# Mutating a minibinder against a HicB family protein

Our starting design is an 88-residue minibinder that lays its β-sheet against the target, a putative HicB family RNase H-like nuclease from Bacillota.

The target sequence: MRALMEKNLEYYLGLEYTMVIRHVMEDTGNYYYGKYVELEGCQSTADTIEELIKNLEEVKQDHIEIKLEFGDPIPEPRELPSGNIMLRMPKTLHRDLIDNAEREGVSLNQYILYKLSGKAK

The starting binder: MSLVRTSRGDYYVRVRRLRRSPEPKFIVTVMTDRGRLVFSRAFTIDEMREFLRTGEDVHLQPSGDLTPEDWTRIIRQALEDAEALLAQ

The two are predicted to dock like this:
């Protein structure tokens, strides 16, 4: 059963790809150029931003459909990390963190987050 | 989908009309013979004709080693395909 592992067109179109738009000024005229950062080669131009966005959405769909058809890898936009990390630290630092968290009446995790957020004194 | 032979090998060219554009615009997609997408861009007929007339378009230099002559062959095929779609 591989249905849970398959990523289809609908899956990719639901991802938040990063659109970059640049106003281009040339001797022959000004226009807008746009691309999706994660989708190499997926680009368009237009005279207005509104037209550019519409064009890029259609180009993106076509871009992904073609990659699926030919089995070309499809990059995904960056996702936020899980927020979970594993730390190794000196035993004395670990003890200090435990003691300080207890003194402050918070969990070790809460105390570490406090120190990392730049509010430590 | 059309096959175009270039100095760098065979490329596939696909042309599809944009459905949401009030004027006829076409997505021109270029792929290597191994299926790697090199380029996707919307063109009007006039934009393709202008490229063929002048040989200049600042955004026709995506990744890849295609020569200007190879791009001319690719865009000529794309124009023919786009005109055929308009005739439908």
């Amino acid at each position: 059963m591989r249905a849970l592992m398959e990523k289809n067109l609908e899956y990719y179109l639901g991802l938040e790809y990063t659109m970059v738009i640049r106003h281009v000024m040339e001797d022959t005229g000004n226009y807008y150029y746009g691309k999706y950062v994660e989708l190499e080669g997926c680009q368009s131009t237009a005279d207005t931003i509104e037209e550019l966005i519409k064009n890029l959405e259609e180009v993106k769909q076509d871009h992904i459909e073609i990659k699926l058809e030919f089995g070309d890898p499809i990059p995904e936009p960056r996702e936020l990390p899980s927020g979970n990390i594993m730390l190794r630290m000196p035993k004395t630092l670990h003890r200090d963190l435990i003691d300080n968290a207890e003194r402050e009446g918070v969990s070790l995790n809460q105390y570490i987050l406090y120190k990392l957020s730049g509010k430590a004194k | 989908m059309s096959l175009v032979r270039t100095s760098r090998g065979d490329y596939y060219v696909r042309v599809r009309r944009l459905r949401r554009s009030p004027e006829p615009k076409f997505i021109v997609t270029v792929m290597t013979d191994r299926g790697r997408l090199v380029f996707s861009r919307a063109f009007t007929i006039d934009e393709m004709r202008e490229f063929l007339r002048t040989g200049e378009d600042v955004h026709l230099q995506p990744s890849g080693d295609l020569t200007p002559e190879d791009w001319t062959r690719i865009i000529r095929q794309a124009l023919e395909d786009a005109e055929a779609l308009l005739a439908q």

The binder's Ser40 pairs its backbone with the target's Gly41 and Gln43. Alongside lies a helical face of the target, where Glu51, Glu58 and Asp62 meet the binder's Lys25, Arg16 and Arg14. The binder's Ile27, Thr29, Met31 and Leu37 cover the stretch around the target's Val59, His63, Ile66 and Phe70, and its His59 reaches the target's Tyr31 and Tyr33.

Every structure and effect I describe is computed from a predicted interface rather than measured. We compare each mutant with the parent, meaning the best design so far.

## 1. Arginine 16 to lysine, lysine 25 to arginine

The predicted effect of arginine 16 to lysine with lysine 25 to arginine on binding is neutral. Strand residue 16 keeps its salt bridge to the target's Asp62 but loses Glu58, and loop residue 25 still pairs with the target's Glu51. Both swaps preserve positive charge, which plausibly suffices on this acidic surface. The parent stays.

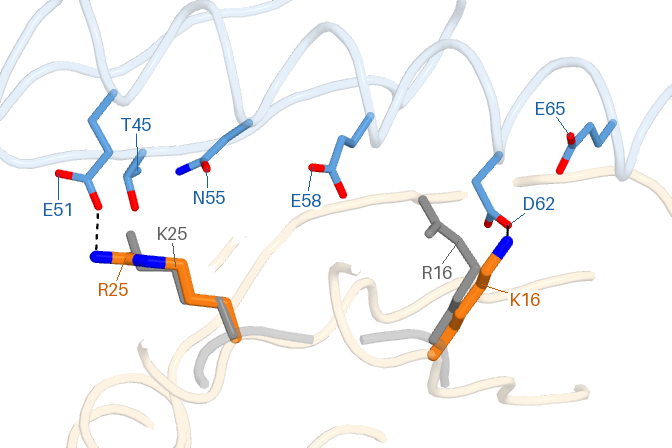
Binder mutations Arg16 to Lys and Lys25 to Arg near target Glu51, Glu58 and Asp62, with old side chains gray, new ones orange and target residues blue. Throughout, dashed lines are the polar contacts of just the one model drawn; the text follows the consensus of the predictions, so the two can differ.

## 2. Arginine 19 to glutamate, arginine 20 to lysine

The way I see it, arginine 19 to glutamate with arginine 20 to lysine is a non-event for predicted binding. Both loop arginines hydrogen-bond to the target's Glu58 through their backbones. Lys20 keeps that bond, while Glu19 only grazes the residue. Neither side chain makes a salt bridge in the parent, which may explain the tolerance. We keep the parent.

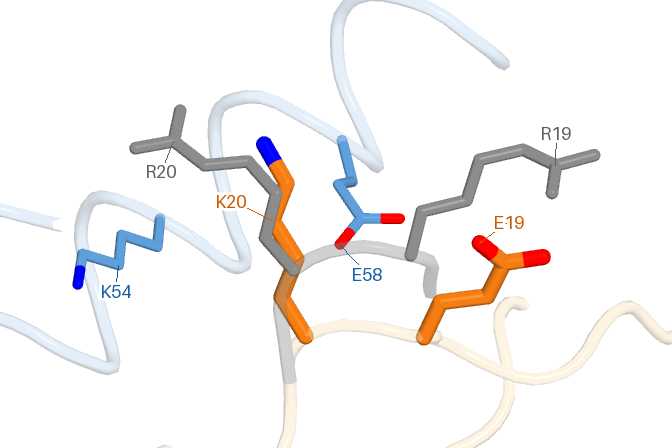
Binder mutations Arg19 to Glu and Arg20 to Lys beside target Lys54 and Glu58.

## 3. Arginine 16 to asparagine

Set arginine 16 to asparagine against the parent, and the advantage in predicted binding goes to the parent. Arg16 bridges the target's Glu58 and Asp62, whereas this mutant yields no reliable pose. Since lysine is tolerated here, I infer that asparagine lacks the necessary charge or reach. The arginine stays.

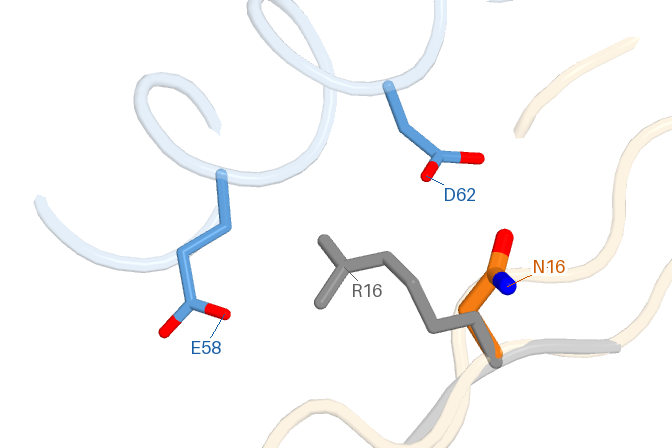
Binder mutation Arg16 to Asn, laid onto the parent's pose near target Glu58 and Asp62.

## 4. Arginine 14 to lysine

With arginine 14 to lysine, the modelled complex seems just as tightly bound. This strand position gives up its salt bridge to the target's Asp62 and now only brushes Ile66. New hydrogen bonds, from binder Lys25 to target Thr45 and binder Ala42 to target Gln43, may compensate. The parent is unchanged.

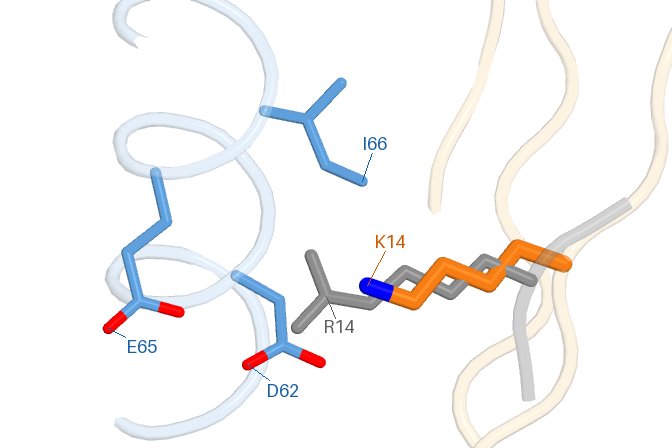
Binder mutation Arg14 to Lys near target Asp62, Glu65 and Ile66.

## 5. Isoleucine 27 to asparagine

Isoleucine 27 to asparagine retains the parent's predicted affinity. In its strand, Ile27 rests against the target's Glu58, Val59 and Asp62. Asparagine keeps the Val59 contact and hydrogen-bonds to Asp62, while the binder's Arg14 switches from Asp62 to Glu69. This partly polar site apparently accepts an amide, but we keep isoleucine.

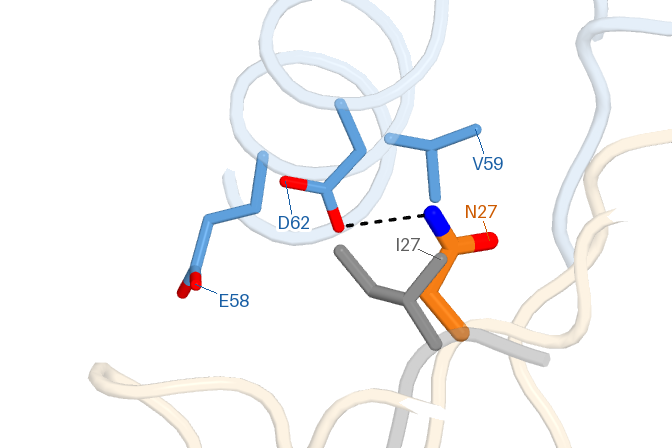
Binder mutation Ile27 to Asn against target Glu58, Val59 and Asp62.

## 6. Isoleucine 27 to glutamate, leucine 37 to methionine

The computed effect of isoleucine 27 to glutamate with leucine 37 to methionine on binding is negative. No dependable pose emerges. Glutamate would bring negative charge up to the target's Glu58 and Asp62, and methionine would alter the loop's fit against the target's His63 and Ile66. Either could be responsible, and we drop both.

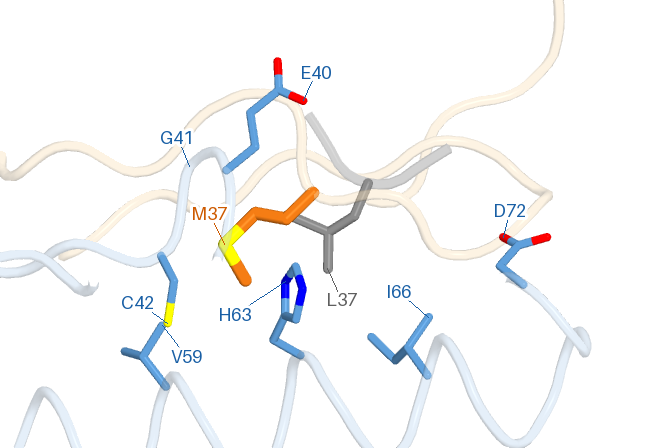
Binder mutation Leu37 to Met near target His63, Ile66 and Asp72.

## 7. Leucine 18 to methionine, proline 22 to alanine

As I read it, leucine 18 to methionine with proline 22 to alanine is a gain for predicted binding. Met18 lies against the target's Asn55 and Glu58, as leucine does, and position 22 has no lasting target contact either way. Elsewhere, the binder's Arg14 gains a salt bridge to the target's Glu69. A more flexible loop might help, though the contacts don't establish that. This pair gives us a new parent.

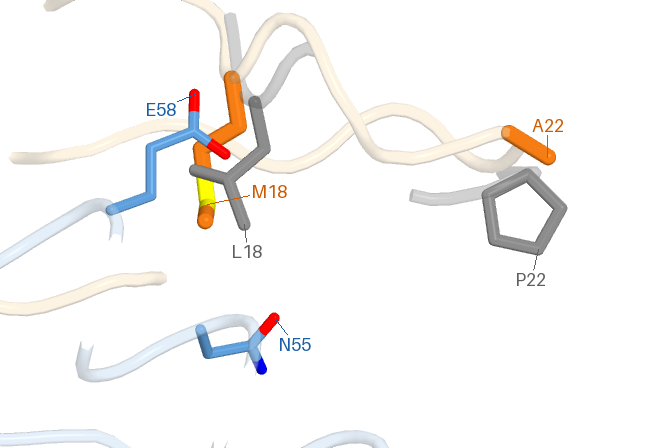
Binder mutations Leu18 to Met and Pro22 to Ala, with target Asn55 and Glu58.

## 8. Arginine 41 to alanine, glutamine 61 to glutamate

Comparing arginine 41 to alanine plus glutamine 61 to glutamate with the parent, the mutant has the advantage in predicted binding. Strand residue 41 touches the target's Gln43 before and after. Loop residue 61, previously unengaged, now forms salt bridges with the target's Arg22 and Lys35, hydrogen-bonds to Tyr33 and makes a backbone bond with Gln43. The binder's Arg36 also gains a bridge to the target's Glu40.

An acid suits that basic patch, and losing an arginine might ease the approach, but we can't divide the credit. Both mutations go forward.

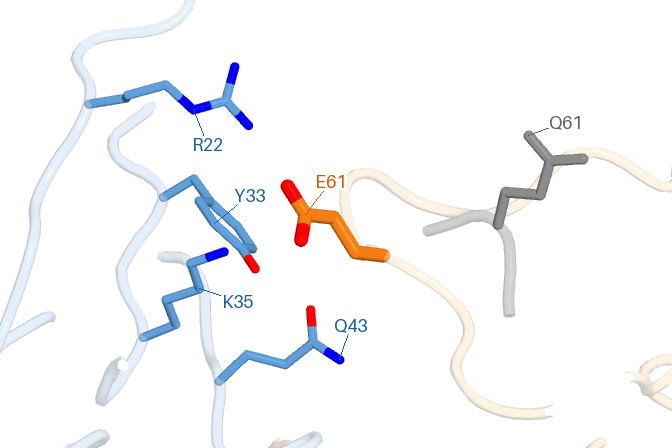
Binder mutation Gln61 to Glu among target Arg22, Tyr33, Lys35 and Gln43, with the old binder laid onto the new pose.

## 9. Methionine 31 to lysine, serine 40 to asparagine

With methionine 31 to lysine and serine 40 to asparagine, the predicted complex seems more loosely bound. Lys31 only skims the target's Ile66 and Phe70, a nonpolar patch that methionine covers. Asn40 preserves the backbone pairing and adds a hydrogen bond to the target's Asp62, but the binder's Arg36 and Leu37 lose contact with the target's Asp72. Misplaced charge or crowding could each contribute. We keep neither mutation.

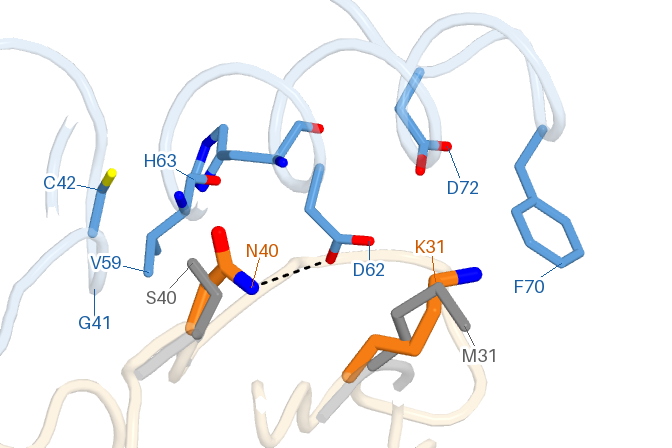
Binder mutations Met31 to Lys and Ser40 to Asn near target Asp62, His63, Phe70 and Asp72.

## 10. Threonine 29 to serine

Threonine 29 to serine improves predicted affinity over the parent. This strand residue keeps its hydrogen bond to the target's Asp62 and loses its packing against Ile66. The binder's Ser40 now presses against the target's His63, and its Arg16 trades the target's Glu58 for Glu65. Perhaps removing a methyl group lets the surfaces settle. Ser29 joins the parent.

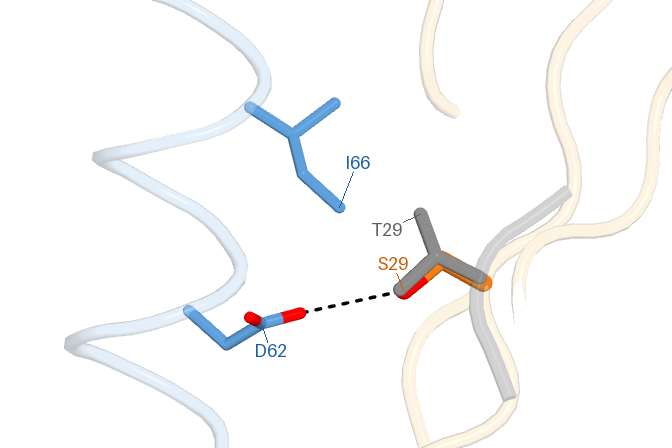
Binder mutation Thr29 to Ser beside target Asp62 and Ile66.

## 11. Valine 38 to isoleucine, leucine 60 to phenylalanine

The predicted effect of valine 38 to isoleucine with leucine 60 to phenylalanine on binding is positive. The longer strand residue Ile38 packs against the target's Glu40, which valine hardly reaches. Loop residue 60 stays marginal to the target's Gln43. The binder's Arg16 returns to the target's Glu58, and its Val58 gains a backbone bond to the target's Tyr31. Better filling is a plausible cause, though neither mutation is isolated. We carry both forward.

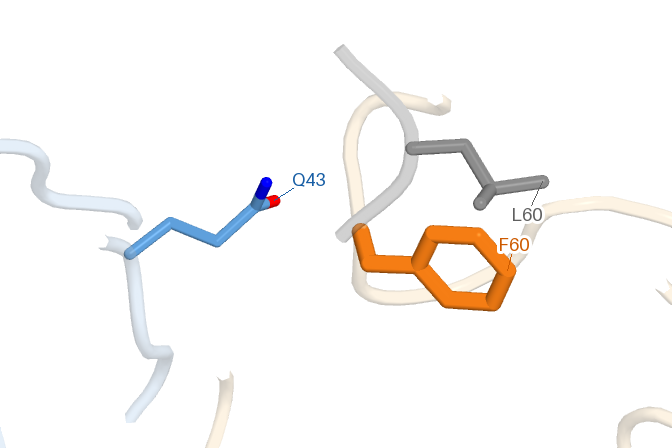
Binder mutation Leu60 to Phe near target Gln43.

## 12. Tryptophan 71 to tyrosine

To my eye, tryptophan 71 to tyrosine is a loss for predicted binding. Neither side chain at this helix position holds a target contact. Yet the binder's Arg36 and Ile38 both let go of the target's Glu40, and its Phe39 leaves the target's Gln43. I suspect the larger ring supports that edge of the sheet from within. Tryptophan stays.

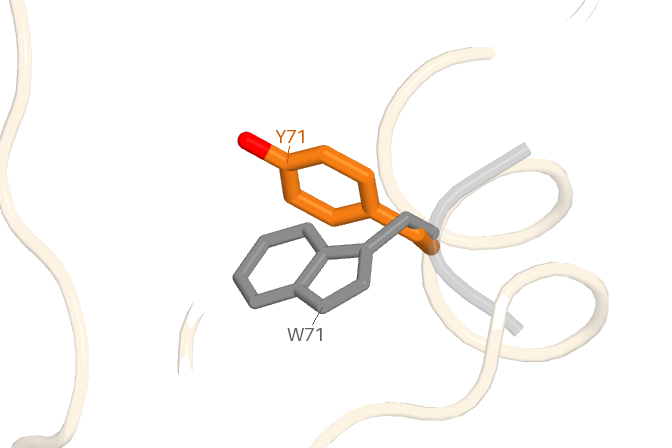
Binder mutation Trp71 to Tyr, with no target residue close enough to draw.

## 13. Aspartate 33 to alanine, tryptophan 71 to tyrosine

Between aspartate 33 to alanine plus tryptophan 71 to tyrosine and the parent, predicted binding favors the parent. Neither position steadily touches the target. The binder's Ile38 and Phe39 again lose the target's Glu40 and Gln43, despite new packing nearby. Tyrosine alone already carries a penalty, so we learn only that the loop alanine doesn't rescue it. We discard both.

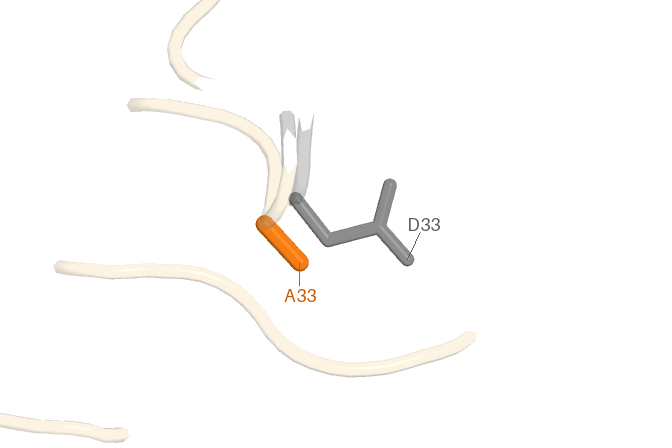
Binder mutation Asp33 to Ala, with no target residue close enough to draw.

## 14. Alanine 42 to glycine

With alanine 42 to glycine, the computed complex seems as tightly bound as before. Either residue in this strand merely grazes the target's Gln43, Ser44 and Val59, so the methyl group probably contributes little. The bridge from binder Lys25 to target Glu51 also disappears without evident cost. We retain alanine.

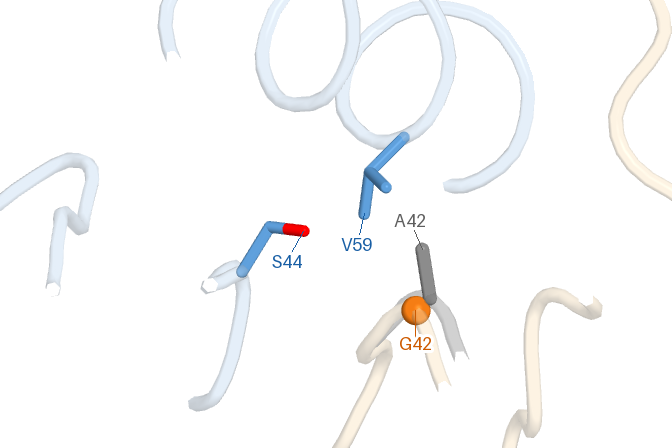
Binder mutation Ala42 to Gly near target Ser44 and Val59.

## 15. Methionine 31 to valine

Methionine 31 to valine leaves predicted affinity about where the parent has it. The shorter side chain loses the target's Phe70 and only brushes Ile66. So that packing looks dispensable, at least with a nonpolar replacement. Methionine remains.

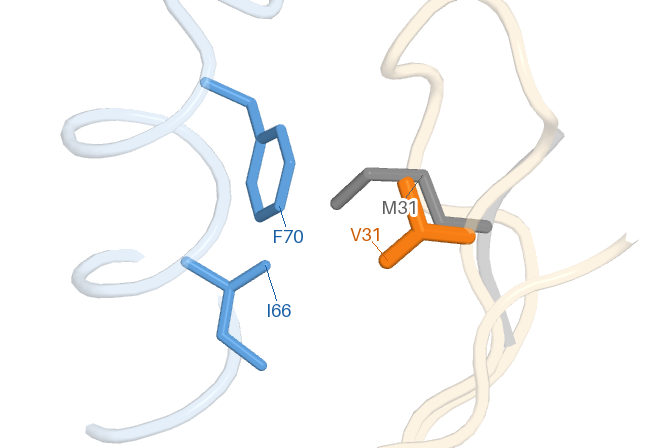
Binder mutation Met31 to Val near target Ile66 and Phe70.

## 16. Leucine 37 to isoleucine

The modelled effect of leucine 37 to isoleucine on binding is negative. Both isomers sit against the target's His63, Ile66 and Lys67 and make a backbone hydrogen bond to Asp72, so the contacts don't explain the loss. Branching closer to the backbone may fit less comfortably. We keep leucine.

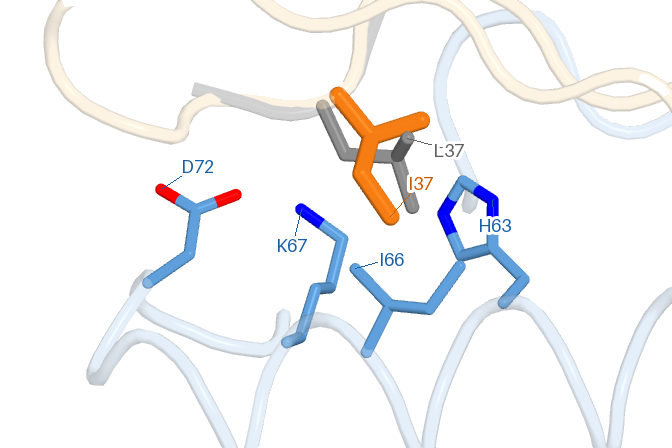
Binder mutation Leu37 to Ile among target His63, Ile66, Lys67 and Asp72.

## 17. Alanine 42 to glycine, serine 63 to threonine

The way I see it, alanine 42 to glycine with serine 63 to threonine makes no real difference to predicted binding. Position 42 stays peripheral, and loop residue 63 scarcely meets the target's Gly41 and Gln43 as either serine or threonine. There seems to be little for the added methyl group to engage. The parent stands.

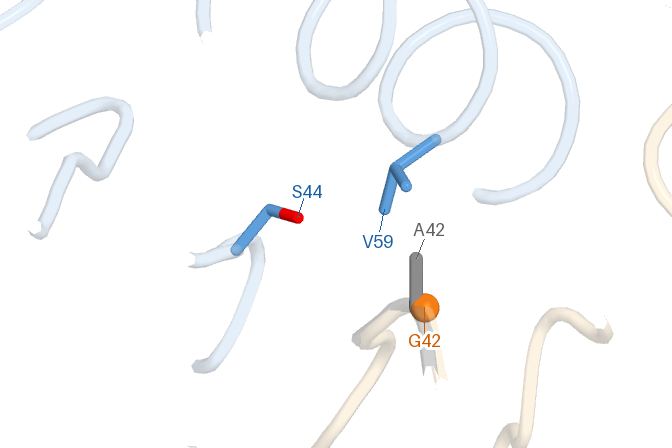
Binder mutation Ala42 to Gly beside target Ser44 and Val59.

## 18. Histidine 59 to proline, serine 63 to threonine

Histidine 59 to proline with serine 63 to threonine, against the parent, is a tie in predicted binding. Proline loosens this loop's packing on the target's Tyr31, and Thr63 only grazes the target's Gly41. A new salt bridge from binder Arg19 to target Glu58 may offset the loss. Neither mutation is adopted.

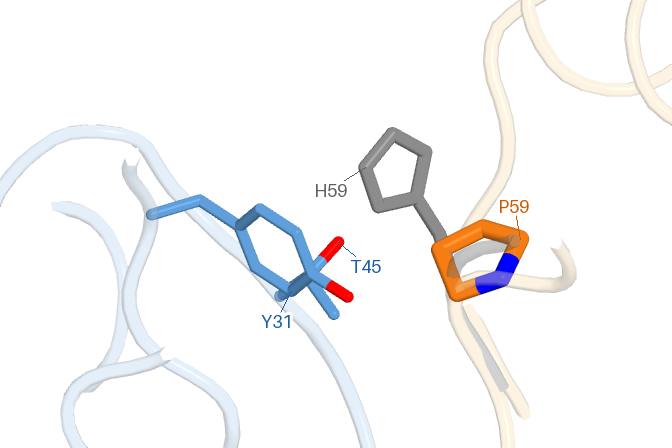
Binder mutation His59 to Pro near target Tyr31 and Thr45.

## 19. Leucine 37 to tyrosine, serine 40 to lysine

With leucine 37 to tyrosine and serine 40 to lysine, the predicted complex seems far more loosely bound. We get no trustworthy pose. In the parent, both residues lie against the target's His63, and Ser40 makes the backbone pairing. Larger side chains could force the surfaces apart, though I can't assign the damage to either alone. We keep the parent.

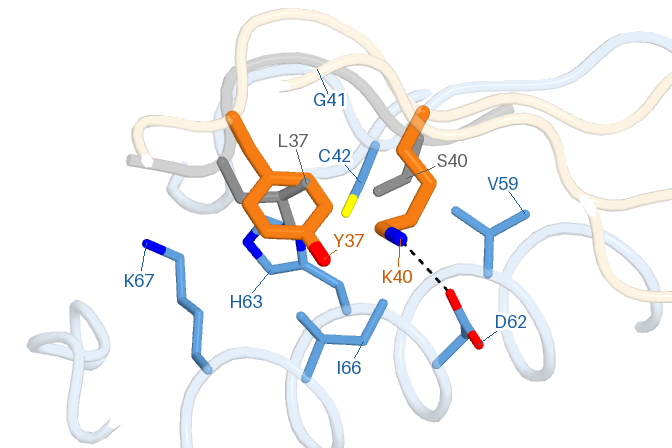
Binder mutations Leu37 to Tyr and Ser40 to Lys near target Gly41, His63, Ile66 and Lys67.

## What this target wants

The best design is mutant 11, which carries Met18, Ala22, Ser29, Ile38, Ala41, Phe60 and Glu61. Its modelled interface is confident, and its predicted binding is far better than the starting design's.

Its sequence: MSLVRTSRGDYYVRVRRMRRSAEPKFIVSVMTDRGRLIFSAAFTIDEMREFLRTGEDVHFEPSGDLTPEDWTRIIRQALEDAEALLAQ

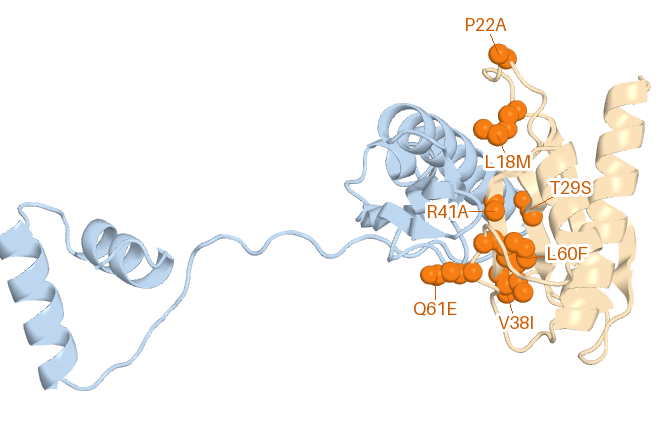
The final complex, with the target pale blue, the binder pale orange and side chains that differ from the start as orange spheres.

The predictions favor a binder that matches two oppositely charged patches. They support a long, positive side chain at binder position 16, facing the target's Glu58 and Asp62, and an acid at 61, facing its Arg22 and Lys35, although that acid arrives together with Ala41.

Between those patches, they favor a close fit: leucine at binder position 37 against the target's His63, Ile66 and Lys67, serine at 40 where the backbones pair, and a small hydroxyl side chain at 29. The binder's Ile38, introduced with Phe60, adds packing, and its Trp71 seems to provide support from behind. Binder positions 14, 27, 31 and 42 each tolerate a substitution.

The predictions argue against asparagine at binder position 16, isoleucine at 37 and tyrosine at 71. On the weaker evidence of paired mutations, they also discourage an acid at 27, lysine at 31 and added bulk at 37 or 40.